# Side-chain substitutions in a minibinder against a DUF4373 protein

This site on the DUF4373 domain-containing protein from Bacteroidaceae poses a problem of mixed chemistry. Tyrosine rings and aliphatic side chains lie among polar and charged groups, so a binder must cover nonpolar surface while leaving hydrogen-bonding groups with partners or access to water. All structures and outcomes described here are computed rather than measured.

Target sequence: MKSVISDNKIIPFLPCYNVRTSQLHETKVSDLKTVYGCNGYAVYDYIENEIFRTGNHSLYWCKNMLCRVADYWALSPEEVEKIVEYCIQVDLFNAELYTKYHILTSAEIRQQYNNAGFFMAVNS

Starting 65-residue binder: DLYEILKKMSDEELKELRKEASRAFRRLKKIPPSELSDAQWEDYFFSNAVLSIIDEIEDERAAAA

The binder meets the target mainly through its third helix. Each round modifies the working design, the best sequence so far.

## Round 1: arginine in place of Glu42, lysine in place of Ala49

On helix 3, binder Glu42 forms a salt bridge with target Lys100 and a hydrogen bond with target Tyr101, against which binder Ala49 also rests. Predicted binding under the two substitutions is severely impaired. No reliable pose emerges. Charge repulsion near the lysine and crowding of the tyrosine are both plausible, but cannot be separated.

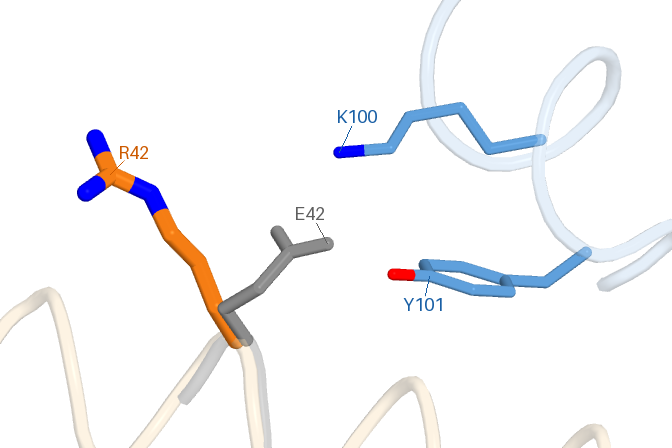
Arginine (orange) in place of Glu42 (gray), overlaid on the earlier pose beside target Lys100 and Tyr101 (blue). In every panel, a dashed line is a polar contact in that particular model; the text follows the consensus of the predictions, so the two can differ.

## Round 2: histidine in place of Phe25

Binder Phe25, on helix 2, only grazes target Asn56. The histidine variant is predicted to underperform the working design by a wide margin. Histidine makes the same marginal contact, while binder Glu56 loses its hydrogen bond to target Tyr60. The contacts do not explain so large a penalty.

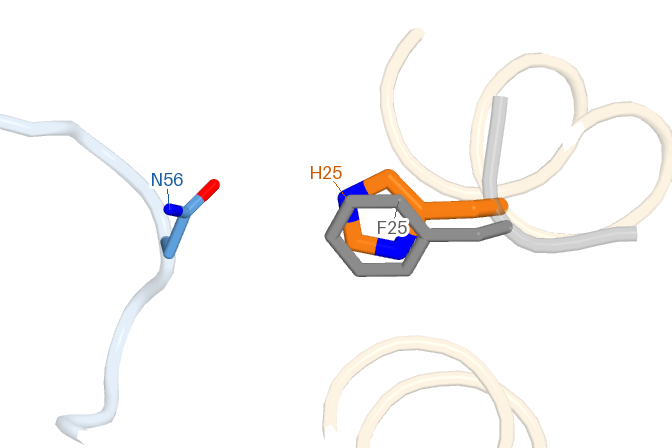
Histidine in place of Phe25, near target Asn56.

## Round 3: glycine in place of Ala49

Binder Ala49 sets its methyl group against target Tyr101. Compared with the working design, the glycine variant is expected to bind more weakly. Glycine keeps no steady contact, and its flexibility may also destabilize the helix.

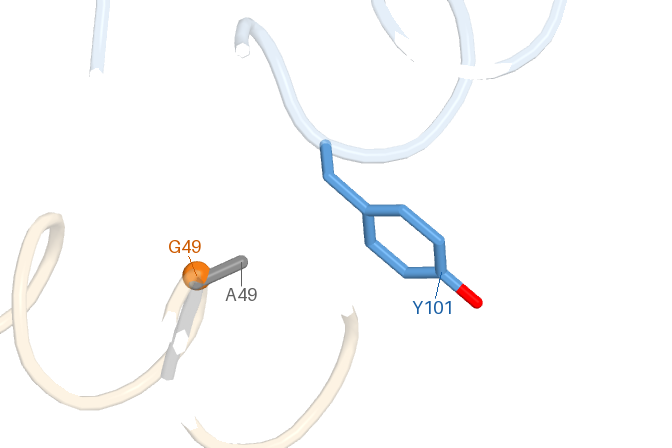
Glycine in place of Ala49, near target Tyr101.

## Round 4: aspartate in place of Glu42, tyrosine in place of Phe46

Both binder residues lie against target Tyr101, and the glutamate also pairs with target Lys100. Predicted affinity goes up, and this variant becomes the working design. Aspartate keeps the salt bridge and hydrogen bond, tyrosine keeps the aromatic packing, and binder Phe45 gains contact with target His57. A shorter acid or a more polar ring may fit better, but neither substitution is tested alone.

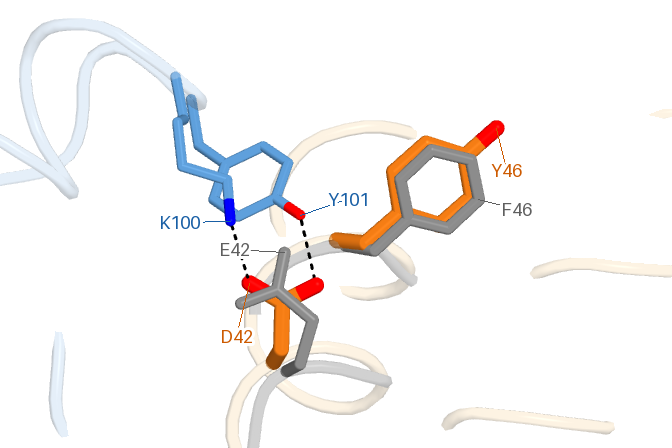
Aspartate in place of Glu42 and tyrosine in place of Phe46, with target Lys100 and Tyr101.

## Round 5: alanine in place of Ile53

Further along helix 3, binder Ile53 touches target Tyr60. According to the model, alanine likely has little effect on binding, and it is not retained. It still reaches the ring, suggesting that the larger side chain is dispensable. Binder Glu56 trades its hydrogen bond to target Tyr60 for one to target Asn64 and touches target Cys62.

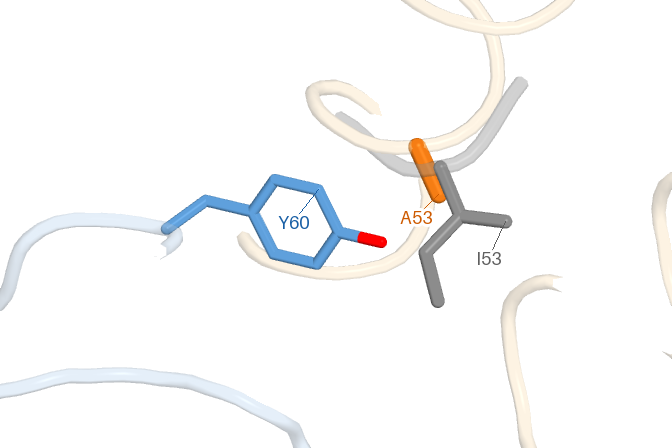
Alanine in place of Ile53, beside target Tyr60.

## Round 6: glycine in place of Ala49

Binder Ala49 still contacts target Tyr101 in the updated working design. With glycine here, the complex is predicted to form far less readily. The contact again disappears, so the new residues at binder positions 42 and 46 apparently cannot compensate for the missing methyl group.

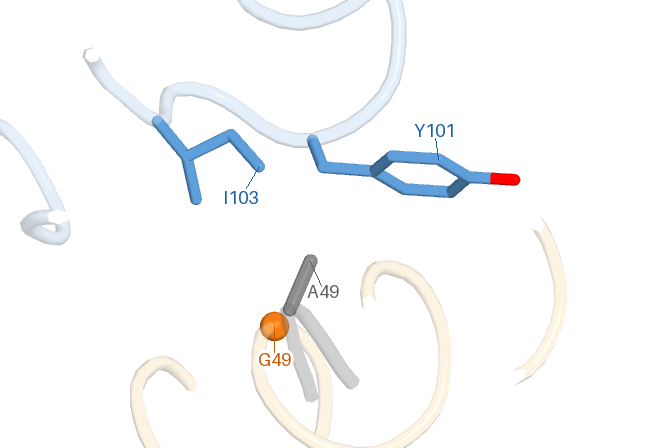
Glycine in place of Ala49, with target Tyr101 and Ile103.

## Round 7: threonine in place of Pro33, glutamine in place of Phe45

Binder Pro33, in a loop, touches target His57 and Tyr113. Binder Phe45 sits among target His57, Ser58, Leu97, Tyr101, Ile103, Thr105 and Arg110. Modelled binding under these substitutions is greatly impaired.

Threonine touches target Asn114, while glutamine hydrogen-bonds to target Ser58 and packs only against Tyr101 and Ile103. New polar contacts form with target Arg110 and Asn114, but hydrogen bonds to target Asn56 and Tyr60 are lost. Removing a well-enclosed ring is a likely cost, although the loop change may contribute.

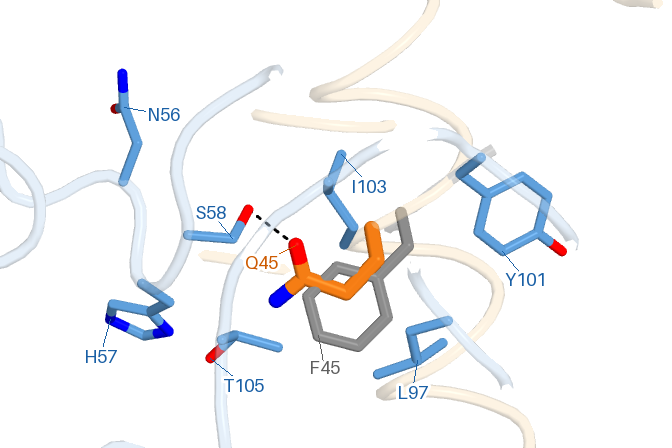
Glutamine in place of Phe45, among target residues including Ser58, Leu97, Tyr101 and Ile103.

## Round 8: phenylalanine in place of Asn48

In the working design, Asn48 on helix 3 only brushes target Asn56 and Ser58. The phenylalanine variant is predicted to outperform that design and is carried forward. Its ring lies across target Asn56, Ser58, Leu59, Tyr60 and Ile103, although binder Phe45 loses touch with target His57. The gain probably comes from burying surface that the small amide leaves uncovered.

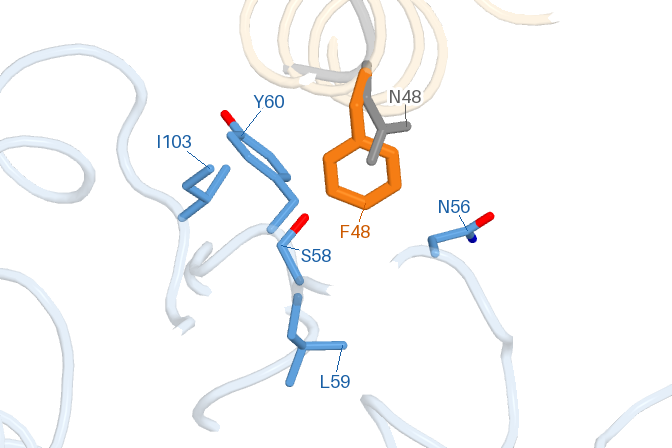
Phenylalanine in place of Asn48, with target Asn56, Ser58, Leu59, Tyr60 and Ile103.

## Round 9: lysine in place of Leu36, leucine in place of Glu58

Neither binder Leu36, in a loop, nor binder Glu58, on helix 3, steadily contacts the target. The variant is expected to bind more weakly than the working design. The new residues make no steady contact either, so the interface offers no explanation. An effect on the binder's own fold is possible.

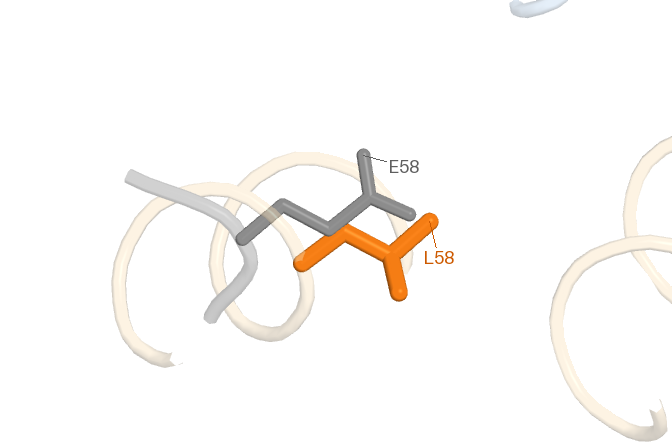
Leucine in place of Glu58, with no target residue close enough to draw.

## Round 10: glycine in place of Ala49, alanine in place of Ile53

These binder residues rest on target Tyr101 and Tyr60, respectively. Predicted affinity for the double variant goes down. Alanine maintains contact with target Tyr60, though binder Glu56 loses its hydrogen bond there, and glycine merely skims the surface. Given the earlier single substitutions, glycine is the likelier cause.

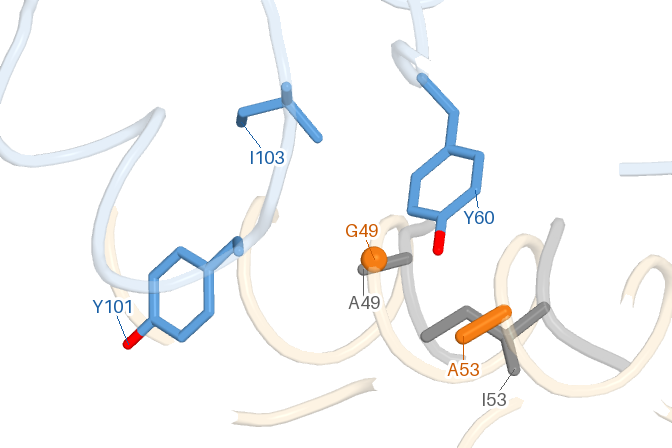
Glycine in place of Ala49 and alanine in place of Ile53, with target Tyr60, Tyr101 and Ile103.

## Round 11: glutamine in place of Tyr44

Binder Tyr44, on helix 3, lies against target Asn56 and His57 and hydrogen-bonds to the former's backbone. The model indicates that glutamine likely diminishes binding. Of these contacts, only that with target His57 survives, and neighbouring contacts rearrange. Glutamine presumably lacks the reach and flat surface to engage this loop as tyrosine does.

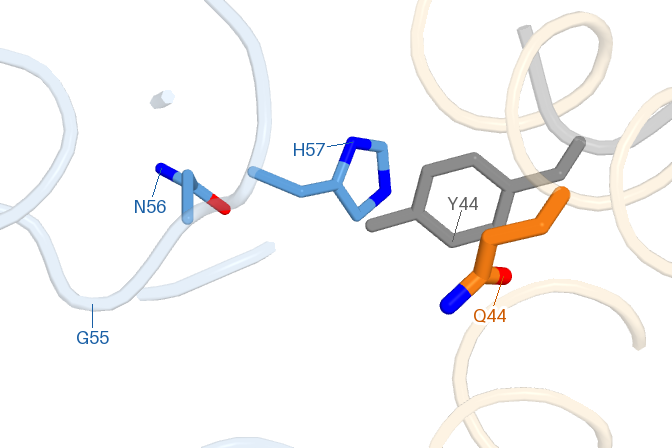
Glutamine in place of Tyr44, beside target Gly55, Asn56 and His57.

## Round 12: glycine in place of Ala49

Binder Ala49, now next to a phenylalanine, continues to touch target Tyr101. With glycine substituted, the complex is expected to form less readily. Glycine scarcely reaches that tyrosine, binder Asp42 loses its contacts with it, and binder Lys29 loses its hydrogen bond to target Asn56. The methyl group may help seat the surrounding interface.

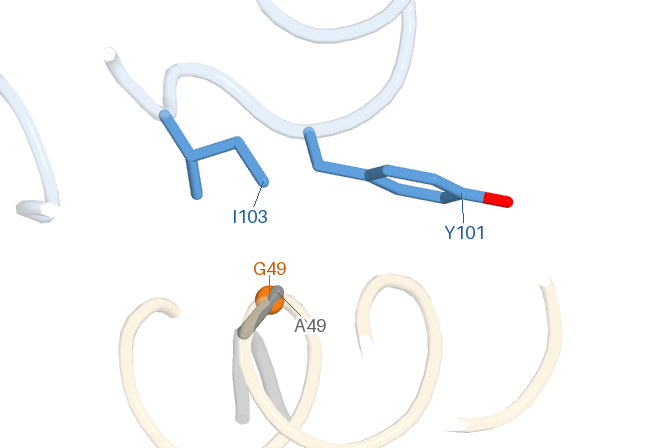
Glycine in place of Ala49, near target Tyr101 and Ile103.

## Round 13: lysine in place of Glu35

Binder Glu35 is a loop residue with no lasting target contact. Predicted binding under this charge reversal is preserved, and the working design is unchanged. Lysine also finds no partner, which probably explains the tolerance.

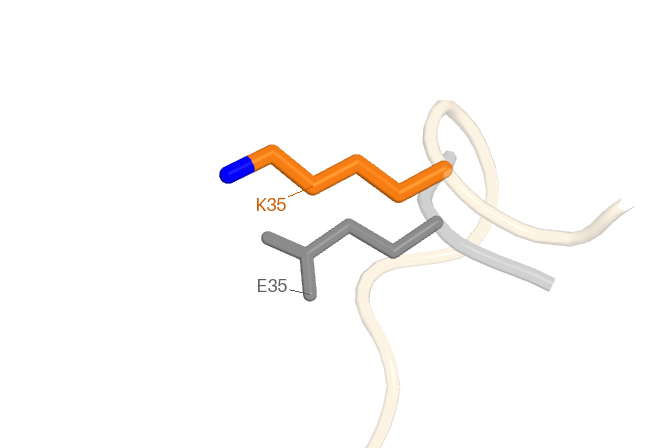
Lysine in place of Glu35, with no target residue close enough to draw.

## Round 14: methionine in place of Asp1, alanine in place of Ile53

The binder's terminal Asp1 has no steady target contact, while its Ile53 touches target Tyr60. The variant is predicted to perform like the working design and is not adopted. Methionine stays unengaged and alanine keeps the ring contact. Binder Glu56 again gives up its hydrogen bond to target Tyr60, suggesting that this bond matters little.

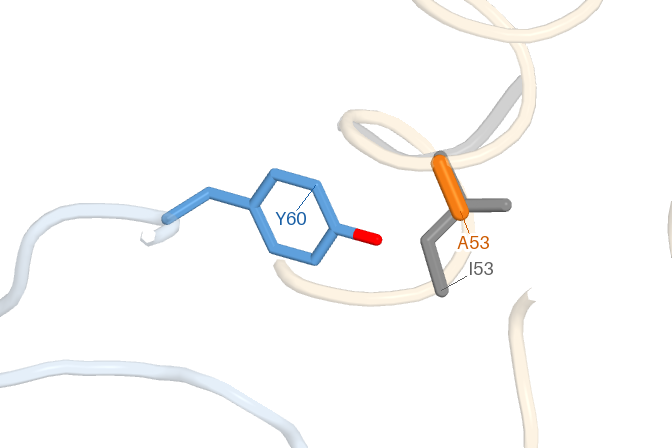
Alanine in place of Ile53, near target Tyr60.

## Round 15: alanine in place of Ile53

Binder Ile53, which leans on target Tyr60, is now replaced alone. The variant and the working design are expected to bind about equally, so isoleucine stays. Binder Ala53 and Ala49 both touch the ring, perhaps making up for the lost bulk.

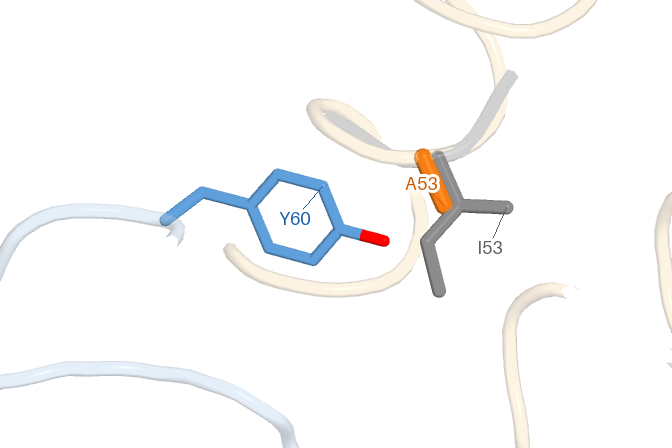
Alanine in place of Ile53, with target Tyr60.

## Round 16: methionine in place of Asp1, aspartate in place of Glu60

These residues, near opposite ends of the binder's sequence, lack steady target contacts. Predicted affinity stays about the same, and neither substitution is kept. Both positions remain unengaged, and a contact gained between binder Leu2 and target Tyr101 brings no evident benefit.

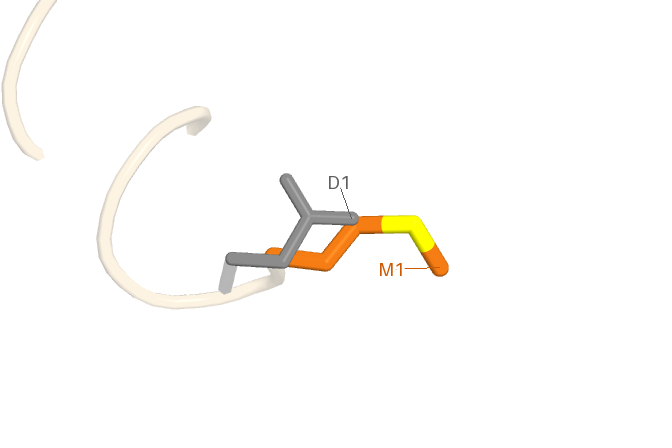
Methionine in place of Asp1, with no target residue close enough to draw.

## Round 17: serine in place of Pro33, glutamine in place of Tyr44

Both binder residues touch target His57, and the tyrosine also engages target Asn56. According to the model, the pair likely diminishes binding greatly. Serine hydrogen-bonds to target Asn114 and glutamine to target His57, but target Asn56 loses its bonds to binder positions 29 and 44. The penalty exceeds that of glutamine alone, suggesting that proline's packing or rigidity also matters.

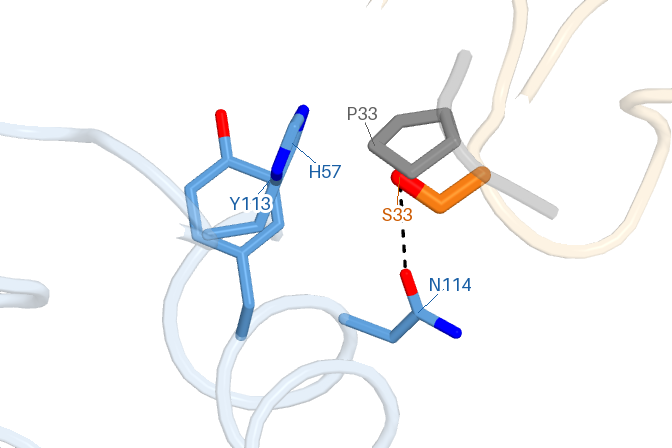
Serine in place of Pro33, with target His57, Tyr113 and Asn114.

## Round 18: leucine in place of Tyr44

Binder Tyr44 spans target Asn56 and His57. With leucine here, the complex is predicted to form less readily. Leucine touches only the histidine and cannot supply the hydrogen bond to the target backbone. Hydrophobicity alone therefore seems insufficient.

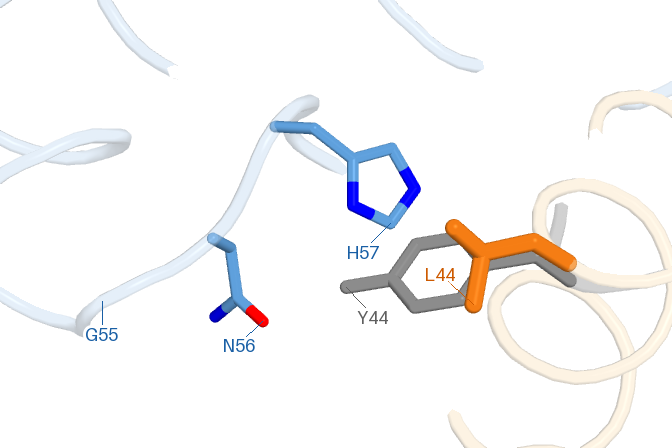
Leucine in place of Tyr44, beside target Gly55, Asn56 and His57.

## What the predictions favor

The best design is that of round 8, with aspartate in place of Glu42, tyrosine in place of Phe46 and phenylalanine in place of Asn48. It is predicted to bind far better than the starting design, with a confidently modelled interface.

Final sequence: DLYEILKKMSDEELKELRKEASRAFRRLKKIPPSELSDAQWDDYFYSFAVLSIIDEIEDERAAAA

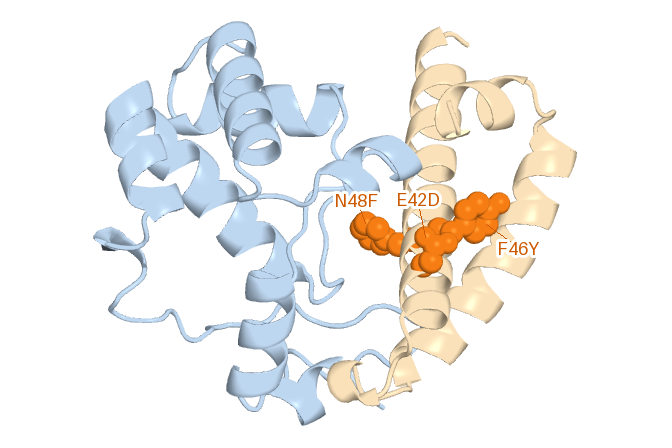
The final complex, with the target pale blue, the binder pale orange and side chains that differ from the start as orange spheres.

The predictions favor an aromatic face on binder helix 3. Phenylalanine at 45 sits among target Leu97, Tyr101 and Ile103, phenylalanine at 48 covers the loop around target Ser58, and tyrosine at 44 reaches the backbone of target Asn56. Around target Lys100 and Tyr101, the favored combination is aspartate at binder position 42, tyrosine at 46 and alanine at 49. Binder Lys29 and Trp41 also make contacts but are untested, while position 53 accepts either isoleucine or alanine.

The predictions disfavor glycine at binder position 49, glutamine or leucine at 44, and histidine at 25. They also disfavor basic residues at 42 and 49, polar replacements at 33 and 45, and lysine at 36 with leucine at 58, although that evidence comes only from paired substitutions.